Biochemist: A tyrosine on one of the target's strands has several binder side chains gathered around it. The target is a bacterial PPC domain-containing protein, and the binder is a 64-residue minibinder.

Target sequence: MLNYEFKKIKDTYILRLNKGAEIIQSIKDFCNENNIKTGTVQGIGAVNSATFGFFNPENKKYQERTFSDPREITSLLGNITTKNGEIYLHLHMNTSGADYNTIGGHLISATISLTGEIFITQIDTAIERFHDENTGLNLFKF

Starting binder: NLFDKLEEIVKNGPVEGEDPHEYLQRAHAVSQKIKAKAKKSGKGGSKKDAEKRIKAILKEYWQV

Backbone model:
């Protein structure tokens, strides 16, 4: 079973991520296979595992948390750029569970439980990332 | 071994030029390898034991 199927219309790719696909790796693989180096990502769907990461800039502490209950993807948003010539994905995701409470953050990984419905718009330019010492973040380089 | 690799990553923090999200991804990738290897062993509870040990390593250096 393929992790995804897609259709291309001009600069827009319409993806369906299949059950069992891991979102980050699937989108990264898709971008590499289709030479998408800059673009936008938006989608919805359903997951049965989602891991979020967090860095607290005040105390410099890291954390991650995994939710293993079935959840609706209420938003999957982010961008595709490059760092050192390699695909650099930056995705945030919000989900709702059976209690309708929303949990989300910086997406580390998530597994599709039913389907992922994703639009990727390719932007015909190069945007690299550079590491900014002041913030500690990989910022867009203009 | 993978547990030693994970502990080294978590203890040492990001490398030069690595932002927080790259760092979190790198640590997570090792955790996933540990879980996959434990699942392949076929021993009951092996993945659960691996998950406990991963959490203990993270708790020592990261915010829980």
């Amino acid at each position: 079973m393929l992790n995804y199927e897609f259709k291309k219309i001009k600069d827009t790719y319409i993806l369906r991520l299949n059950k069992g696909a891991e979102i980050i790796q699937s989108i990264k693989d898709f971008c590499n296979e289709n030479n998408i180096k800059t673009g936008t990502v938006q989608g919805i769907g359903a997951v049965n595992s989602a891991t979020f990461g967090f860095f607290n800039p005040e105390n410099k502490k890291y954390q991650e948390r995994t939710f293993s209950d079935p959840r609706e993807i209420t938003s999957l948003l982010g961008n595709i750029t490059t760092k050192n010539g390699e695909i650099y994905l930056h995705l945030h995701m919000n989900t709702s569970g059976a209690d309708y409470n929303t949990i989300g953050g910086h997406l580390i990984s998530a597994t599709i439980s039913l389907t992922g419905e994703i639009f990727i718009t390719q932007i015909d330019t190069a945007i690299e990332r550079f590491h900014d010492e002041n913030t500690g973040l990989n910022l867009f380089k203009f | 071994n993978l547990f030693d690799k994970l502990e080294e990553i978590v203890k040492n923090g990001p490398v030069e030029g690595e932002d927080p999200h790259e760092y979190l991804q790198r640590a997570h990738a090792v955790s996933q390898k540990i879980k996959a290897k434990a699942k392949k062993s076929g021993k009951g509870g092996s993945k659960k034991d691996a998950e406990k040990r991963i959490k203990a390593i993270l708790k020592e250096y990261w915010q829980v």

Structural biologist: That is target Y62. Every structure and binding outcome here is computed, with no assay behind it. The binder's second helix lies across the site, while its C-terminal tail meets the stretch around Y62. Each design is compared with the template, meaning the best binder so far.

Biochemist: Would the Y23N variant outcompete the starting template for the target?

Structural biologist: No, it is predicted to lose. Binder Y23, in the second helix, rests against target Y62. With asparagine there, the complex cannot be modelled reliably, so I can only infer that a small polar amide is a poor partner for that ring.

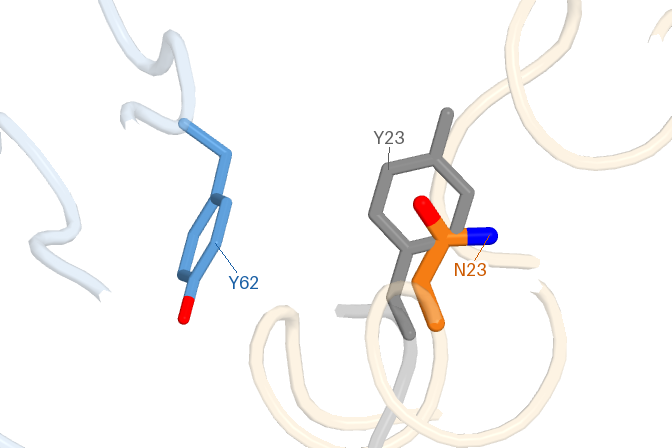
Y23N beside target Y62, with the old side chain in gray, the new one in orange and target residues in blue. Throughout, dashed lines are the polar contacts of just the one model drawn; the text goes by what most predictions agree on, which may be fewer bonds.

Biochemist: Does Q25H favour binding or disfavour it?

Structural biologist: The prediction favours it. In the same helix, binder Q25 touches target I108 and hydrogen-bonds to its backbone. Histidine still touches I108 but bonds to target H106, so its ring may suit a spot needing both a flat surface and a polar partner. Binder H28 gains a hydrogen bond to target E64, while binder D19 loses those to the target's Y88 and N138 side chains. H25 enters the template.

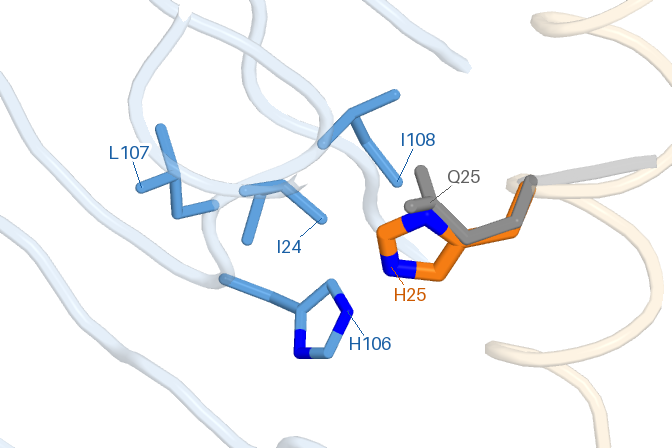
Q25H with target H106, L107 and I108.

Biochemist: Is the effect of H21Y on affinity positive, negative, or null?

Structural biologist: Positive, as computed. Binder H21, early in the second helix, contacts only target H106. Tyrosine keeps that contact, reaches target F54 and F55, and hydrogen-bonds to the F55 backbone. The longer side chain seems to fill this aromatic corner and anchor its polar tip. Binder H25 also bonds to the target's L107 backbone, though the H28 bond to E64 goes. Y21 is carried forward.

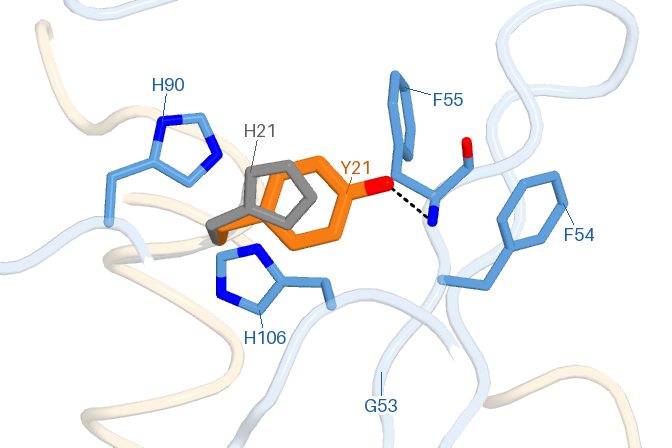
H21Y with target F54, F55 and H106.

Biochemist: Does P20L+Q63Y strengthen the binder's hold?

Structural biologist: No, predicted binding gets far weaker. Leucine keeps the proline's contacts with target F55 and L137 and adds a backbone bond to target G136, but neighbouring binder Y21 loses F54 and its bond to F55. In the tail, tyrosine retains contact with target K61 and touches target Q63, but drops the glutamine's hydrogen bond to target N59. Disturbing Y21 may be costly, though this design cannot divide the blame between the swaps.

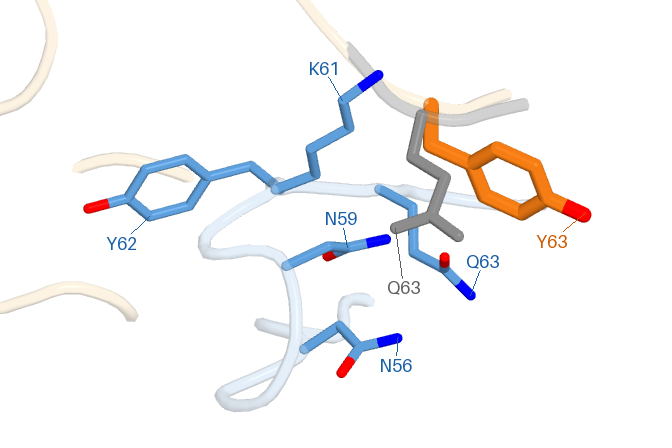
Q63Y with target N59, K61, Y62 and Q63.

Biochemist: Does Y23V+Q63E undermine what the template already does well?

Structural biologist: No, it is predicted to build on it. Valine still meets target Y62 with less bulk, and binder P20 now touches that ring as binder P14 moves off it. Glutamate keeps the tail's contact with target K61 and its backbone bond to Y62, while trading the hydrogen bond to target N59 for one to target Q63. Binder V64 also reaches that glutamine. Either swap could be responsible, and both join the template.

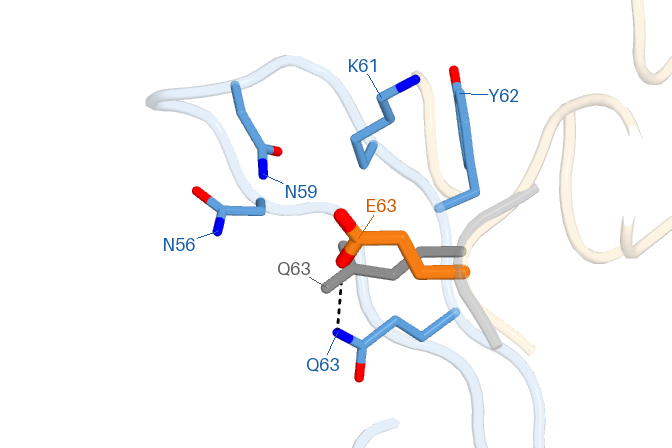
Q63E with target N59, K61, Y62 and Q63.

Biochemist: Verdict on V23T?

Structural biologist: Detrimental, in the prediction. Threonine is about valine's size and still touches target Y62, while binder V64 loses target Q63. Replacing a methyl with a hydroxyl probably makes a poorer surface against the ring, which fits the asparagine result. Valine stays.

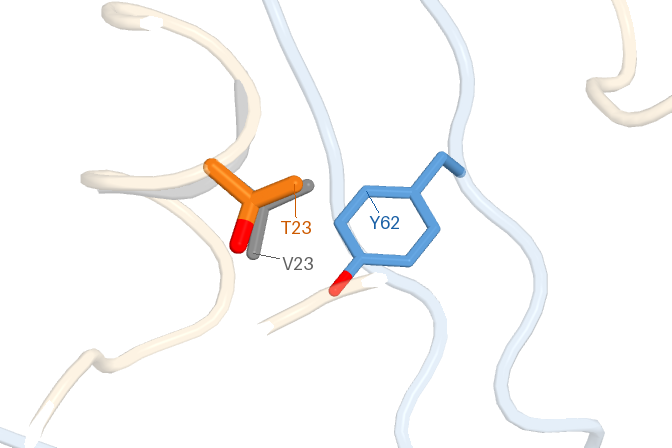
V23T beside target Y62.

Biochemist: Would W62F outcompete the template?

Structural biologist: No, it is expected to lose by a wide margin. Binder W62, in the tail, spans target Y62 and E64. Phenylalanine reaches only Y62, and binder V64 comes away from target Q63 and E64. The broader indole may be what keeps the tail seated along this strand.

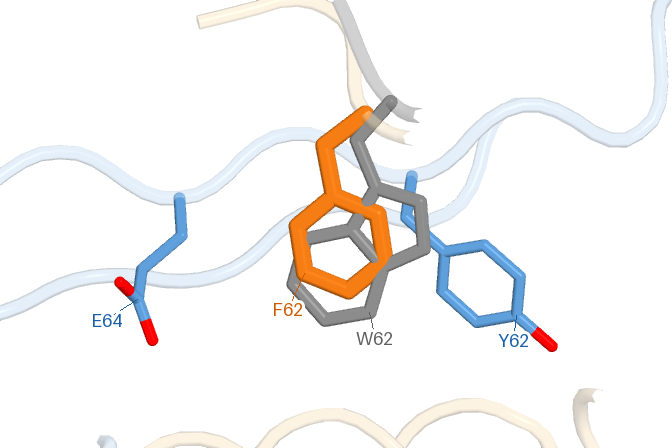
W62F with target Y62 and E64.

Biochemist: Does Y21F favour binding or disfavour it?

Structural biologist: The modelling disfavours it. Removing the hydroxyl removes the bond to the target's F55 backbone, and the ring also loses F54 and F55, keeping only H106. Histidine had that same limited reach. I infer that the hydroxyl holds the ring in the aromatic corner, so Y21 remains.

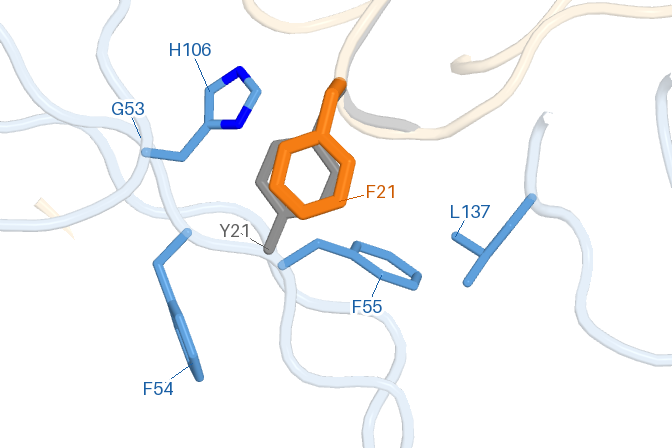
Y21F with target F54, F55 and H106.

Biochemist: Is the effect of P20I on affinity positive, negative, or null?

Structural biologist: Strongly negative, as predicted. Binder P20 sits at the start of the second helix, among target F55, Y62 and L137. Isoleucine retains F55 and L137, and its backbone bonds to target Y62 and G136. However, binder Y21 loses its F55 bond, and binder E22 loses its salt bridge to target K83 and its hydrogen bond to target N138. Proline's compact, rigid ring may position these neighbours.

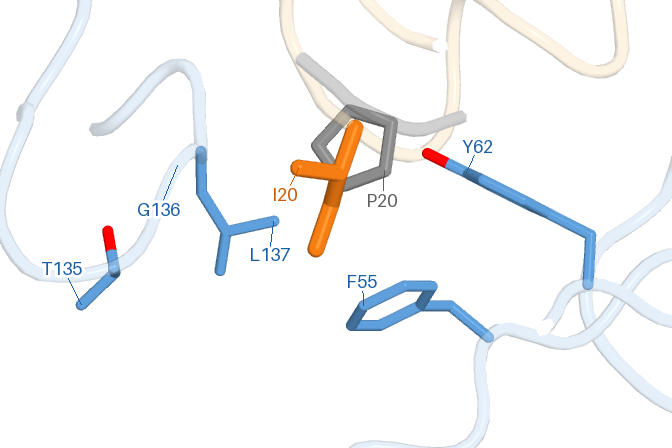
P20I with target F55, Y62, G136 and L137.

Biochemist: Does P14I+E63F strengthen the hold?

Structural biologist: No, computed binding becomes much weaker. Binder P14, in the loop before the second helix, only grazes target Y62, whereas isoleucine sits against it. Phenylalanine touches target K61 and Q63 but loses the glutamate's hydrogen bond to Q63 and the backbone bond to Y62. Binder V64 lets go of the target too. A loosened tail could explain the result, but so could an altered loop, and neither swap is kept.

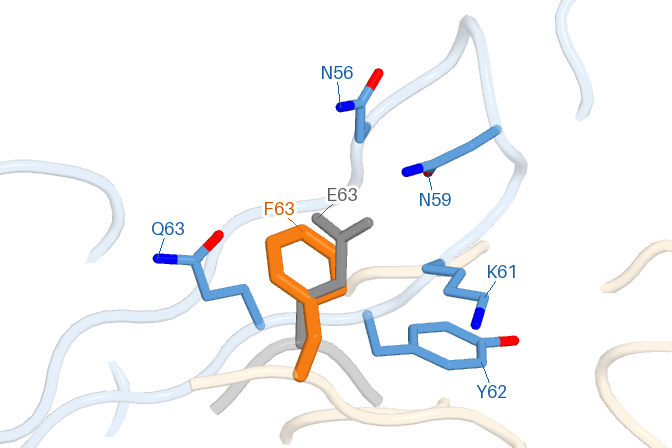
E63F with target K61, Y62 and Q63.

Biochemist: Does E63K undermine what the template does well?

Structural biologist: No, it keeps pace in the prediction. Lysine gives up target K61 and the hydrogen bond to target Q63, but lies against Q63, keeps the backbone bond to Y62 and adds one to target E64. Since reversing the charge matters so little, backbone pairing may count for more here than charge. The template keeps E63.

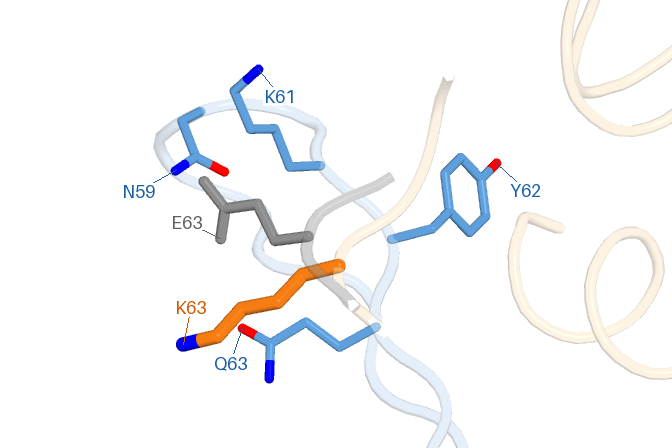
E63K with target K61, Y62 and Q63.

Biochemist: Verdict on P20W?

Structural biologist: Predicted to be severely detrimental. Tryptophan touches target F55, Y62 and L137, just as proline does. But binder Y21 shifts toward L137, losing F54, F55 and its backbone hydrogen bond. The large ring apparently takes up room at its neighbour's expense.

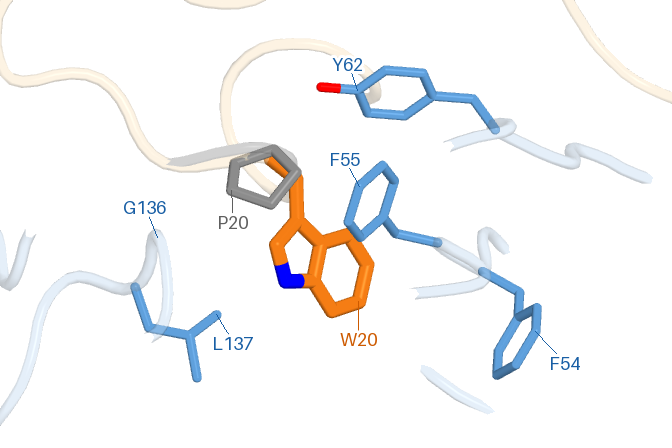
P20W with target F55, Y62 and L137.

Biochemist: Would P20L alone outcompete the template?

Structural biologist: No, it is predicted to fall far behind. No dependable binding arrangement emerges, so I cannot say what replaces proline's contacts with target F55, Y62 and L137. Leucine could thus have been enough to sink the earlier paired design, although that had a different template. P20 stays.

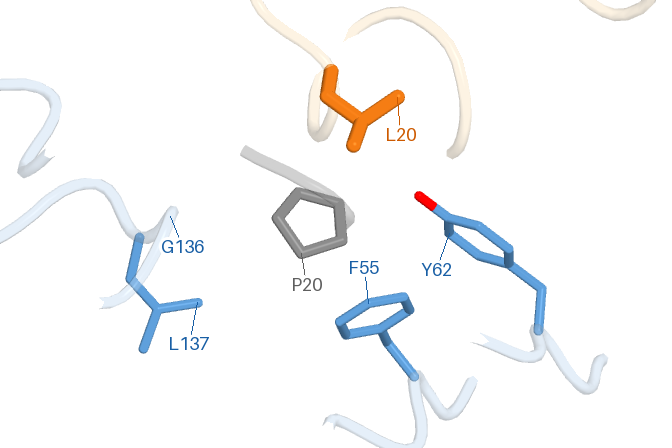
P20L laid onto the earlier design's pose, with target F55, Y62, G136 and L137.

Biochemist: Does V23F favour binding or disfavour it?

Structural biologist: It disfavours predicted binding. Phenylalanine meets target Y62 as valine does, and binder P14 returns to that ring, but binder V64 loses target Q63 and E64. The contacts give no clear cause. Perhaps the extra bulk crowds a spot shared with the tail. Being nonpolar does not seem sufficient here.

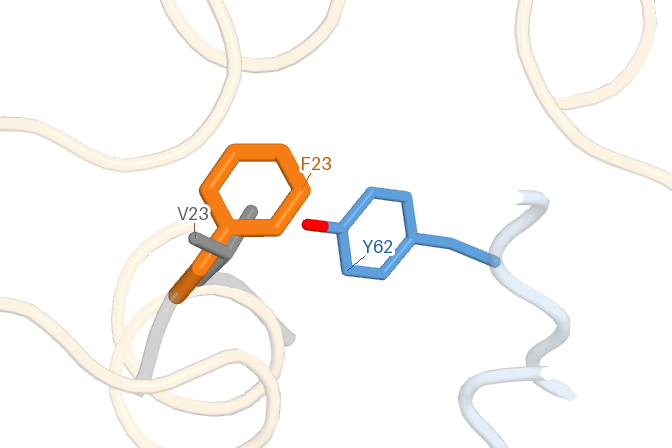
V23F beside target Y62.

Biochemist: Is the effect of L58K on affinity positive, negative, or null?

Structural biologist: Positive, by the calculation. Binder L58, in the third helix, makes only glancing contact with target E64. Lysine lies along that glutamate and forms a salt bridge, so a long, positively charged side chain plausibly suits it better. Binder E63 also gains a backbone bond to E64. The design comes out ahead even though binder L24, H28 and E63 lose touch with target F54, T51 and K61, respectively. K58 joins the template.

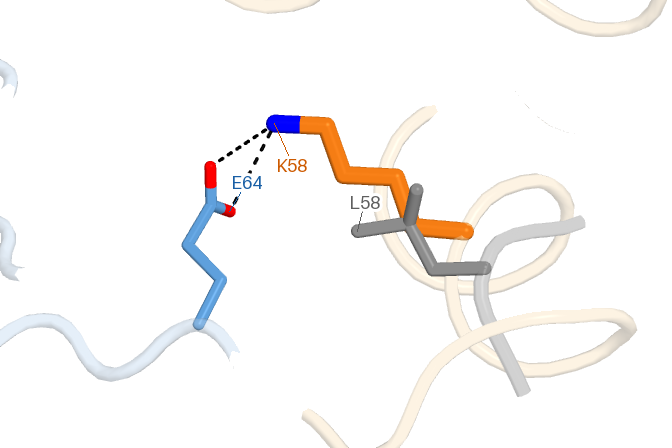
L58K beside target E64.

Biochemist: Does K5E strengthen the hold?

Structural biologist: No, modelled binding gets weaker. Position 5 lies in the binder's first helix, and neither lysine nor glutamate makes lasting contact with the target. The contacts do not explain this outcome. An effect on the binder's fold or overall charge is only a guess, and K5 stays.

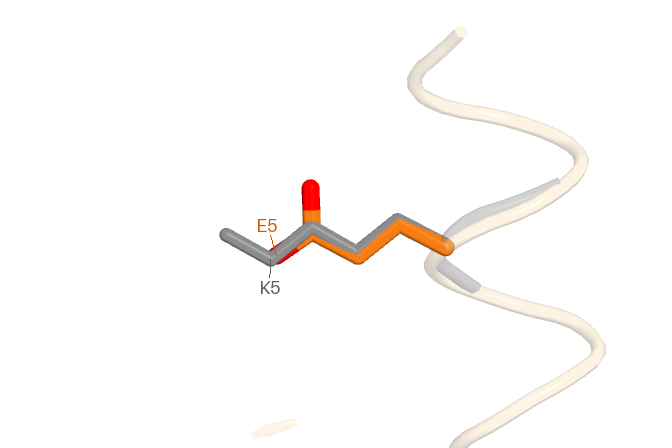
K5E, with no target residue close enough to be drawn.

Biochemist: Which design is best overall?

Structural biologist: The one carrying H21Y+Y23V+Q25H+L58K+Q63E. Its predicted binding is far better than that of the starting binder, and its interface is modelled with confidence.

Final binder: NLFDKLEEIVKNGPVEGEDPYEVLHRAHAVSQKIKAKAKKSGKGGSKKDAEKRIKAIKKEYWEV

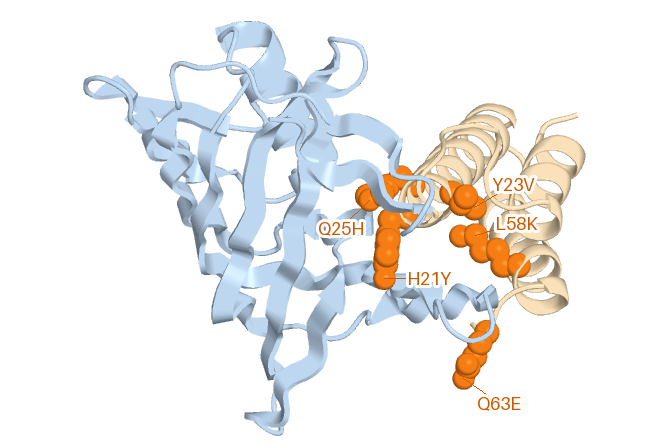
The whole final complex, with the target in pale blue, the binder in pale orange and the side chains that differ from the start as orange spheres.

Biochemist: So what does this target want from a binder?

Structural biologist: The predictions favour a second helix that starts with proline at binder position 20, against target F55, Y62 and L137. Next comes tyrosine at 21, reaching target F54, F55 and H106 and bonding to the F55 backbone. Position 23 does well with a small nonpolar side chain against Y62, and 25 with histidine beside H106 and I108. Binder D19, E22, L24 and H28 are never swapped, but supply contacts with target N138, K83, G53 and S109, respectively.

Around target Y62 and E64, the predictions favour tryptophan at binder position 62 and lysine at 58. Position 63 accepts glutamate or lysine, both of which preserve backbone pairing with the target strand. They argue against larger side chains at 20, phenylalanine at 21 or 62, polar or bulky replacements for V23, and glutamate at 5. Above all, they disfavour swaps that pull binder Y21 off its anchor or shrink binder W62.